# Mutations in a nanobody against a Pseudomonas calcium binding-related domain

The target was a haemolysin-type calcium binding-related domain-containing protein from the Pseudomonas syringae group.

Target sequence: MLQFGTDVSLEDLWFRRSGSDLEVSIIDTNDKVLVSNWYAANDYQVDQFKTADGKTLLDSQVQSLVDKMGSFGVDAGAERNLTAAQQPQLDTVLAANWQ

Starting nanobody, numbered sequentially along the chain: QVQLQESGGGLVQPGGSLRLSCAASGSTDSITTMGWYRQVPGKERELVATINNFGRTRFADSARGRFTISRGNAKNTVYLQMNNLKPEDTAVYYCWSRSFLPGYSLTWGQGTQVTVSS

The two are predicted to dock like this:
């Protein structure tokens, strides 16, 4: 399990593939974490992600977020630049996967 | 349902300041994010700033360094302090709120006009 800090909500997180690793960043900050070897083998150590308010994302649901977030074509550090039309598209995937 | 009531818009000279306020009422316990978008006629609404329930903020590049966003004592009111206003800041400013769980919802205010002109 990976637990995020007390001021982080699910909508503040961006999930991105970085080589064999999963990168999880906090939007509009330089804060990020790499989960090593996420894509290499099935023997990775993180089975869920959790925000301080108790919301949970299972490892099996992460790829849906990576795929959707990647579909917008935004560069690292520019994730705040989603348009008002794009934001609901992302939000729907977030709502379907976080629990 | 969530209802949003904006106030604080108006006419201001370049270099001036305005403070926008947005009060949320109704089913506010599930709101995770509040903030502001703006719209110039003929364009899509664009982000200005957001703040989550814990005080974490996000700013568009055009607003960073000139605008600040804060919450009132309860999580139901949000403020946008706009300093050093420029003519390109002229737009309708919309308060906005979002909740994700138990169900996704998105609410917009009615908008308040900000005009920066000599």
């Amino acid at each position: 399990m990976l637990q995020f800090g007390t001021d982080v909500s699910l909508e503040d997180l961006w999930f991105r593939r970085s080589g064999s690793d999963l990168e999880v960043s906090i939007i509009d900050t330089n804060d990020k974490v790499l989960v090593s070897n996420w894509y290499a083998a099935n023997d990775y150590q993180v089975d869920q992600f959790k925000t301080a308010d108790g919301k949970t994302l299972l490892d099996s649901q992460v790829q849906s977020l990576v795929d959707k977030m990647g579909s917008f074509g935004v560069d690292a550090g520019a994730e705040r630049n989603l348009t008002a039309a794009q934001q609901p598209q992302l939000d729907t995937v977030l709502a379907a996967n976080w629990q | 349902q969530v209802q949003l009531q904006e106030s604080g818009g108006g006419l201001v000279q370049p270099g001036g300041s305005l403070r926008l306020s947005c009060a949320a009422s109704g089913s506010t316990d599930s709101i995770t994010t509040m903030g502001w978008y703006r719209q110039v006629p003929g364009k899509e609404r664009e982000l200005v700033a957001t703040i989550n329930n814990f005080g974490r903020t996000r700013f568009a590049d055009s607003a960073r360094g000139r605008f600040t966003i804060s919450r009132g004592n309860a999580k139901n009111t949000v403020y946008l302090q706009m300093n050093n206003l420029k003519p390109e800041d002229t737009a309708v400013y919309y308060c906005w709120s979002r909740s994700f769980l138990p169900g996704y919802s998105l609410t917009w205010g009615q908008g308040t006009q900000v005009t920066v002109s000599s």

All structures and binding effects described here were predicted by computation, and none was measured in the laboratory.

1. F54Y added a hydroxyl to the nanobody's Phe54, a CDR2 residue that lay against the target's Asp7 and Asp53. With this mutation, binding was expected to fall sharply relative to the working design, at this point the starting nanobody. The variant could not be placed reliably on the target, and the original contacts did not explain so large an effect.

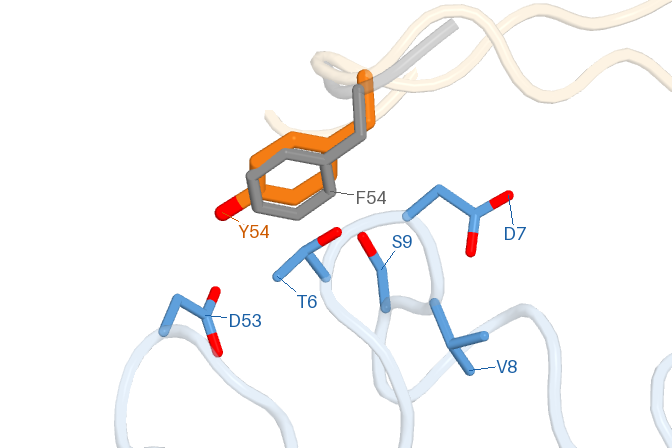
F54Y, with the old side chain in gray, the new one in orange and target residues, including Asp7 and Asp53, in blue. Throughout, dashed lines are the polar contacts of just the one model drawn; only those that persist from model to model count as bonds in the text.

2. F100D put a carboxylate in place of CDR3's Phe100, which rested on the target's Leu10, Glu11, Asp91, Leu94 and Ala95. Taking the working design as the baseline, it lowered predicted affinity. No dependable binding mode emerged. Aspartate was probably a poor match for a patch that combined hydrophobic side chains with acidic ones.

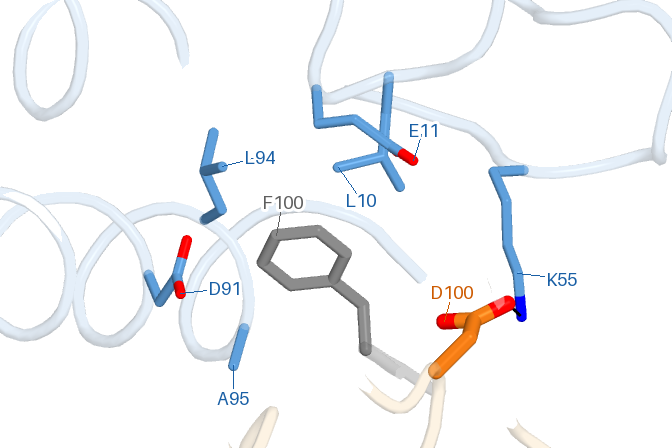
F100D beside the target's Leu10, Glu11, Asp91, Leu94 and Ala95.

3. F54Y was paired with R58S, also in CDR2. Arg58 hydrogen-bonded to the backbone of the target's Glu11, formed a salt bridge with Asp12 and leaned on Ile27, Asp28 and Arg80. Modelled affinity dropped steeply, and the orientation of the nanobody became uncertain. Serine lacks arginine's reach and charge, but F54Y alone had done similar damage, so the cost of R58S was unknown.

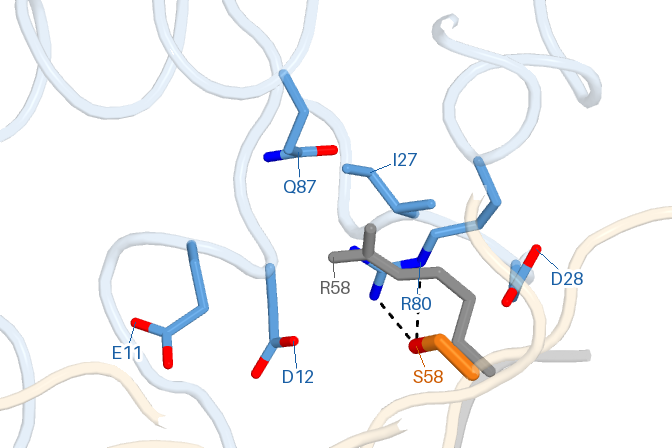
R58S with the target's Glu11, Asp12, Ile27, Asp28 and Arg80.

4. T57F enlarged a CDR2 residue that only grazed the target's Asp28, while R98N shortened a CDR3 arginine that lay along Glu11 and formed a salt bridge with Asp91. This form was predicted to perform much worse than the working design, and it had no well-defined position. Losing a positive charge among acidic residues was a plausible cause, although the new phenylalanine could also have contributed.

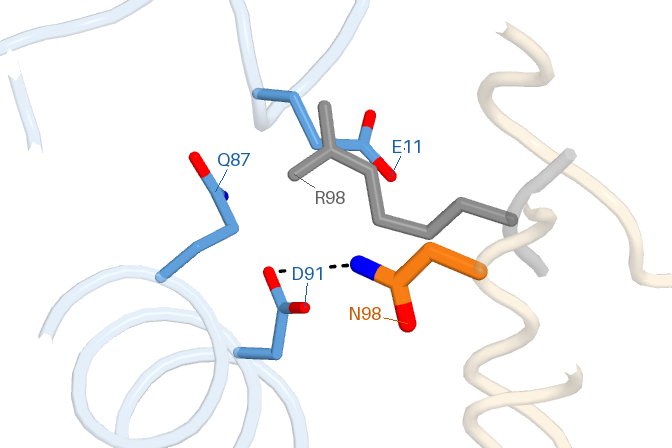
R98N near the target's Glu11, Gln87 and Asp91.

5. R58T and F100K replaced both the CDR2 arginine that reached the target's Glu11 and Asp12 and the CDR3 ring that covered Leu10, Leu94 and Ala95. Together they seemed, in the model, to diminish affinity greatly. No trustworthy complex was obtained. Threonine was presumably too short to stand in for arginine, and lysine a poor substitute for an aromatic face, but their effects could not be separated.

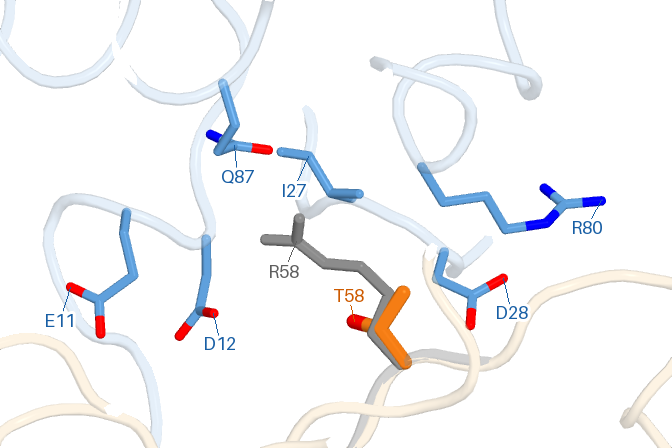
R58T, laid onto the earlier design's pose, with the target's Glu11, Asp12, Ile27, Asp28 and Arg80.

6. R98S, made alone, removed the CDR3 arginine that met the target's Glu11 and Asp91. Binding was expected to decrease relative to the working design. The variant's placement was unresolved, but the single substitution suggested that a long, positive side chain was useful beside these acidic helical residues, consistent with variant 4.

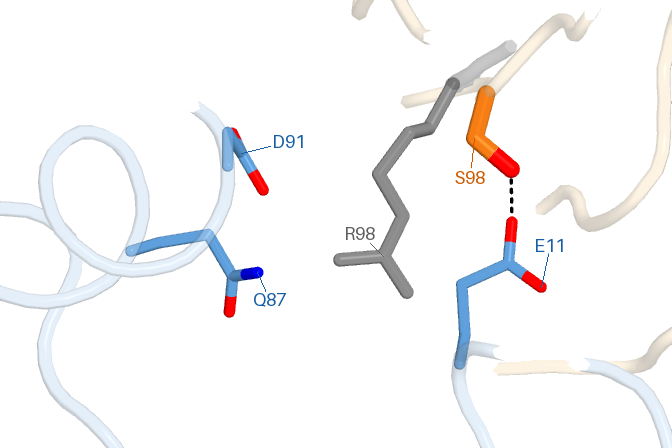
R98S near the target's Glu11, Gln87 and Asp91.

7. F54E exchanged the CDR2 ring next to the target's Asp7 and Asp53 for glutamate. Compared with the working design, it lowered computed affinity severely and left no credible binding geometry. A carboxylate would probably be repelled by those aspartates, although charge could not account for the earlier result with neutral tyrosine.

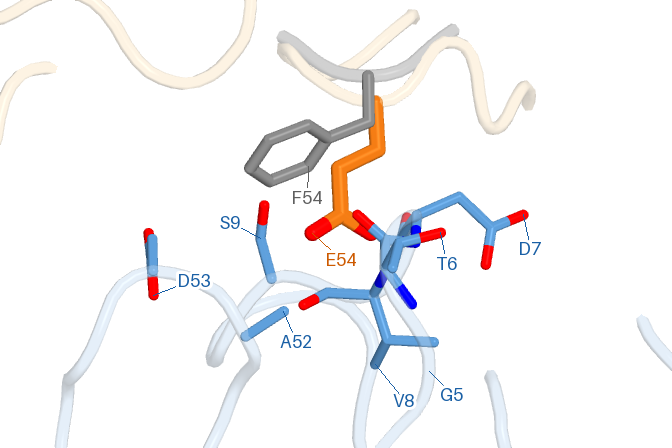
F54E, laid onto the earlier design's pose, with the target's Asp7, Ser9 and Asp53.

8. L101K introduced a positive charge at CDR3's Leu101, which packed against the target's Lys55 and Gln99. Predicted affinity decreased by a wide margin, and the nanobody no longer settled convincingly on the target. Although much of the site was acidic, this position faced a lysine, so repulsion and the loss of leucine's packing were both likely explanations.

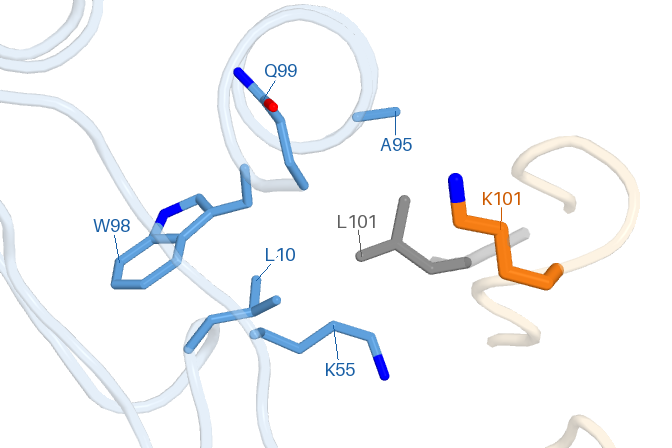
L101K among the target's Leu10, Lys55, Ala95, Trp98 and Gln99.

9. T32R lengthened a CDR1 threonine that had only a glancing contact with the target's Glu11. This form performed worse than the working design in the prediction. Arginine might have paired with the glutamate, but no reliable structure showed that, and the sparse original contact left the loss unexplained. The starting nanobody remained the working design.

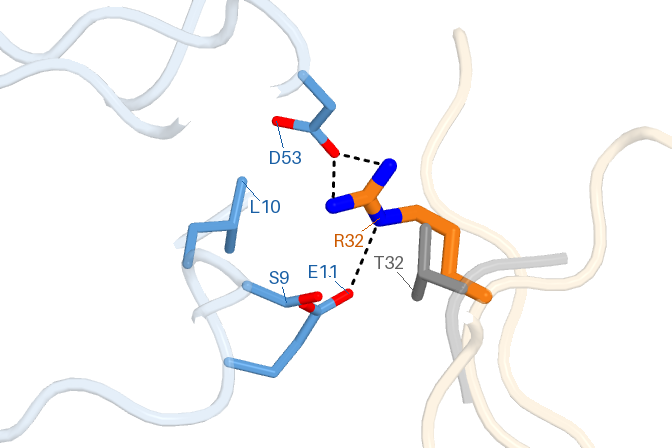
T32R near the target's Ser9, Leu10, Glu11 and Asp53.

10. L106Y placed an aromatic side chain at a CDR3 position where leucine just brushed the target's Pro88. It was predicted to enhance affinity, and the variant became the working design. Tyr106 packed against Pro88 and hydrogen-bonded to Asp91, so its ring and hydroxyl each appeared to find a partner on that helix. Elsewhere, the nanobody's Phe54 gained contact with Ser9, Arg56 a salt bridge to Asp12 and Tyr104 a hydrogen bond to Glu11. In exchange, its Thr33 lost the hydrogen bond to Glu11, and Asn52 those to Ser9 and the Asp7 backbone.

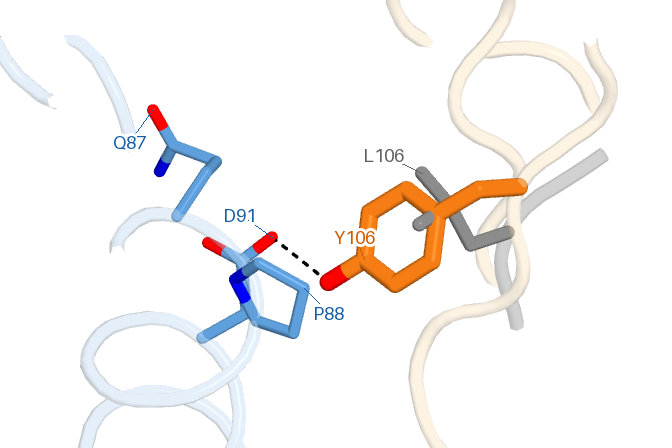
L106Y with the target's Gln87, Pro88 and Asp91.

11. R56Y replaced a CDR2 arginine that formed salt bridges with the target's Asp7 and Asp12, hydrogen-bonded to the Asp7 backbone and packed against Ile26. Binding was expected to be far weaker than for the working design. The complex was too uncertain to inspect, but a neutral tyrosine presumably could not replace a guanidinium group shared between aspartates.

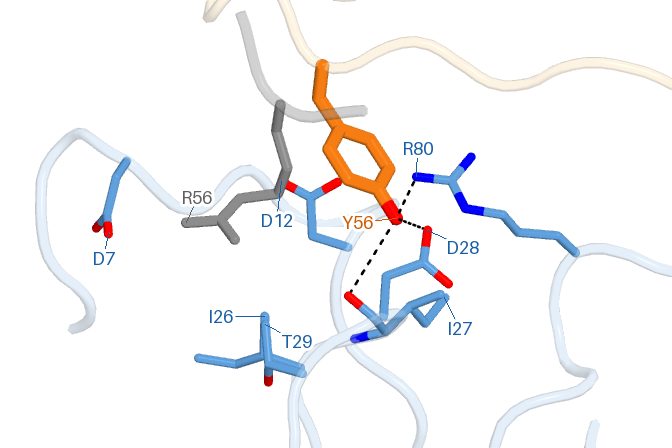
R56Y with the target's Asp7, Asp12, Ile26 and Asp28.

12. Y106E substituted glutamate for the CDR3 tyrosine that engaged the target's Pro88 and Asp91. Against the working design, it reduced modelled affinity. Glu106 scarcely reached Pro88 and made no hydrogen bond to Asp91, which probably repelled it. The nanobody's Tyr104 also let go of Glu11, and its Leu47 of Arg80. Renewed contacts from Thr33, Asn52 and Phe54 to the target's Glu11, Ser9 and Asp53, respectively, apparently did not compensate.

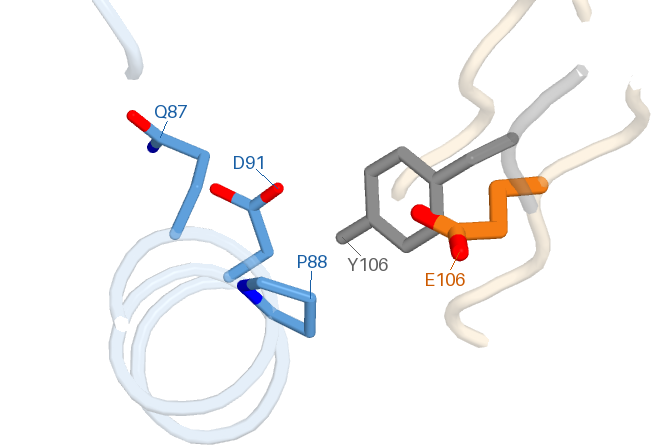
Y106E with the target's Gln87, Pro88 and Asp91.

13. F54Y and F59M were made together in CDR2. Phe54 now lay against the target's Asp7 and Ser9, and Phe59 used its backbone to hydrogen-bond with Asp28 and Arg80. Predicted affinity increased, and both mutations joined L106Y in the working design. Tyr54 and Met59 kept the same contacts, which therefore did not explain the gain, and neither could be credited alone. The contrast with variants 1 and 3 suggested that tyrosine's effect at position 54 depended on its background, here including Met59 and Tyr106.

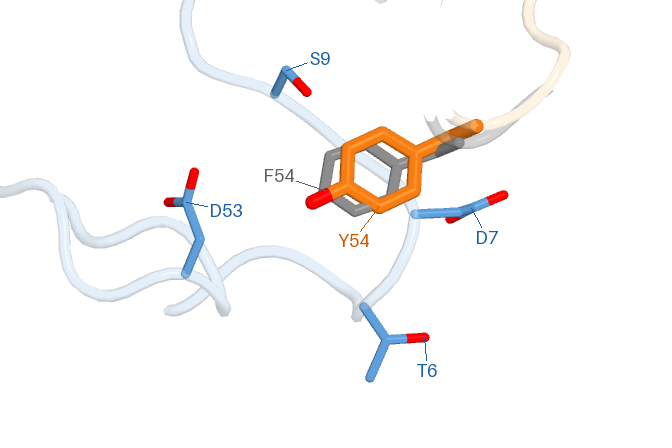
F54Y beside the target's Thr6, Asp7, Ser9 and Asp53.

14. N52R enlarged the CDR2 asparagine that hydrogen-bonded to the target's Asp12. This form was predicted to perform far worse than the working design. Yet Arg52 formed salt bridges with Glu11 and Asp12 and a hydrogen bond to Ser9, while the nanobody's Tyr54 lost its packing on Asp7. The long side chain may have disturbed the fit of the loop, although the contacts alone did not account for the size of the drop.

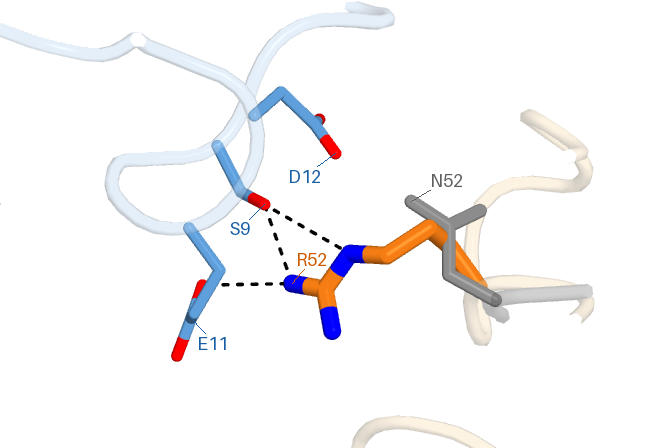
N52R with the target's Ser9, Glu11 and Asp12.

15. P102G changed a CDR3 proline that made no lasting contact with the target. It seemed to enhance affinity in the computed comparison and was carried into the working design. Gly102 stayed clear of the target too, so direct contacts offered no explanation. Glycine permits backbone angles that proline forbids, which may have let the loop sit more comfortably.

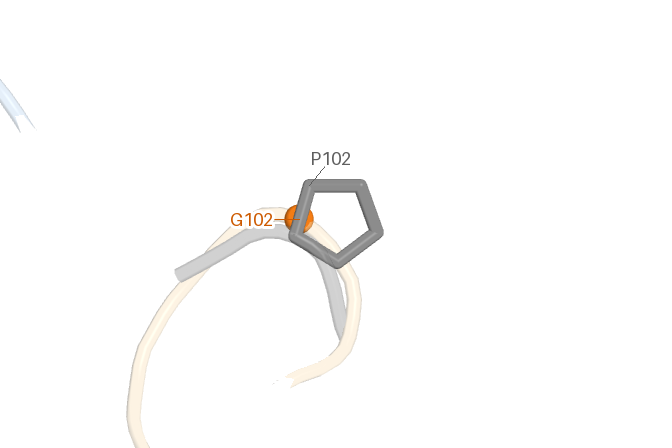
P102G, with no target residue close enough to be drawn.

16. Y106K put a lysine where the CDR3 tyrosine lay on the target's Pro88 and hydrogen-bonded to Asp91. Binding was expected to decrease greatly relative to the working design, and no convincing arrangement was found. Lysine could in principle pair with Asp91, but tyrosine had now outperformed leucine, glutamate and lysine, suggesting that a ring with a polar tip mattered more than charge.

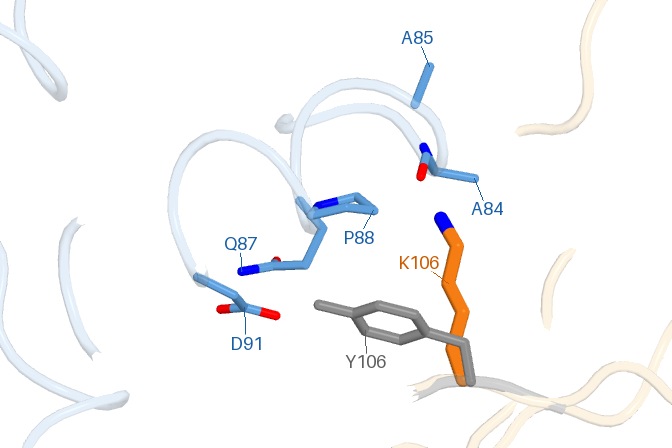
Y106K, laid onto the earlier design's pose, with the target's Gln87, Pro88 and Asp91.

17. F100N and Y104N replaced two aromatic residues in CDR3. By now Phe100 only skimmed the target's Ala95, whereas Tyr104 hydrogen-bonded to Glu11 and packed against Glu11, Asp91 and Ala95. The pair lowered predicted affinity drastically from the working design's level and left the binding mode undetermined. The broader contacts of Tyr104 made its loss the likelier cause, but neither mutation was tested alone.

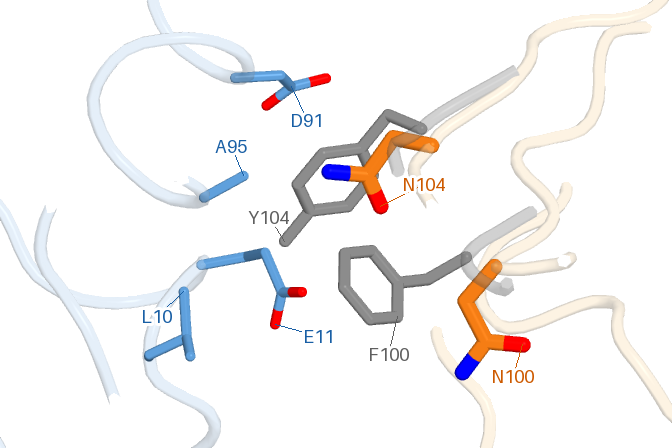
Y104N and F100N, laid onto the earlier design's pose, with the target's Leu10, Glu11, Asp91 and Ala95.

The best design overall was variant 15, carrying F54Y, F59M, P102G and L106Y. It was predicted to bind far better than the starting nanobody, with moderate confidence in the modelled interface.

Final sequence: QVQLQESGGGLVQPGGSLRLSCAASGSTDSITTMGWYRQVPGKERELVATINNYGRTRMADSARGRFTISRGNAKNTVYLQMNNLKPEDTAVYYCWSRSFLGGYSYTWGQGTQVTVSS

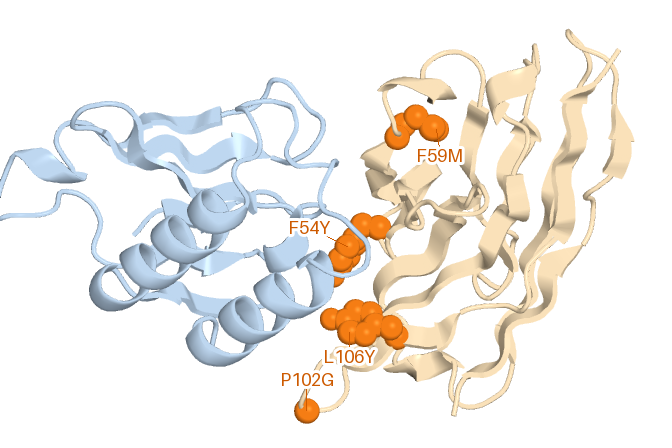
The whole final complex, with the target in pale blue, the nanobody in pale orange and side chains that differ from the start as orange spheres.

Against this largely acidic site, the predictions favored well-placed arginines and aromatic rings. In CDR2, they favored Arg56 between the target's Asp7 and Asp12, and a compact, polar Asn52 beside Asp12. Arg58 reached the target's Glu11 backbone, Ile27 and Arg80, although it was never changed alone. Position 54 suited a ring against Asp7 and Ser9, with tyrosine favored only alongside Met59 and Tyr106, while position 59 bonded through its backbone.

In CDR3, the predictions favored Arg98 paired with the target's Asp91, Tyr106 spanning Pro88 and Asp91, and a flexible Gly102 away from the surface. They also supported keeping Tyr104 over Glu11, Asp91 and Ala95, with less direct evidence, and retaining Phe100 and Leu101, though both had receded from the final interface. The framework supplied untested contacts: Tyr37 and Trp108 on the target's Ala84, Leu47 and Asp61 at Arg80, and Arg64 at Asp28.

The predictions argued against acidic side chains at nanobody positions 54, 100 and 106, and against giving up Arg56 or Arg98. Nor did they favor simply adding positive charge: arginine at 32 or 52 and lysine at 101 or 106 all weakened modelled binding, even where new salt bridges formed.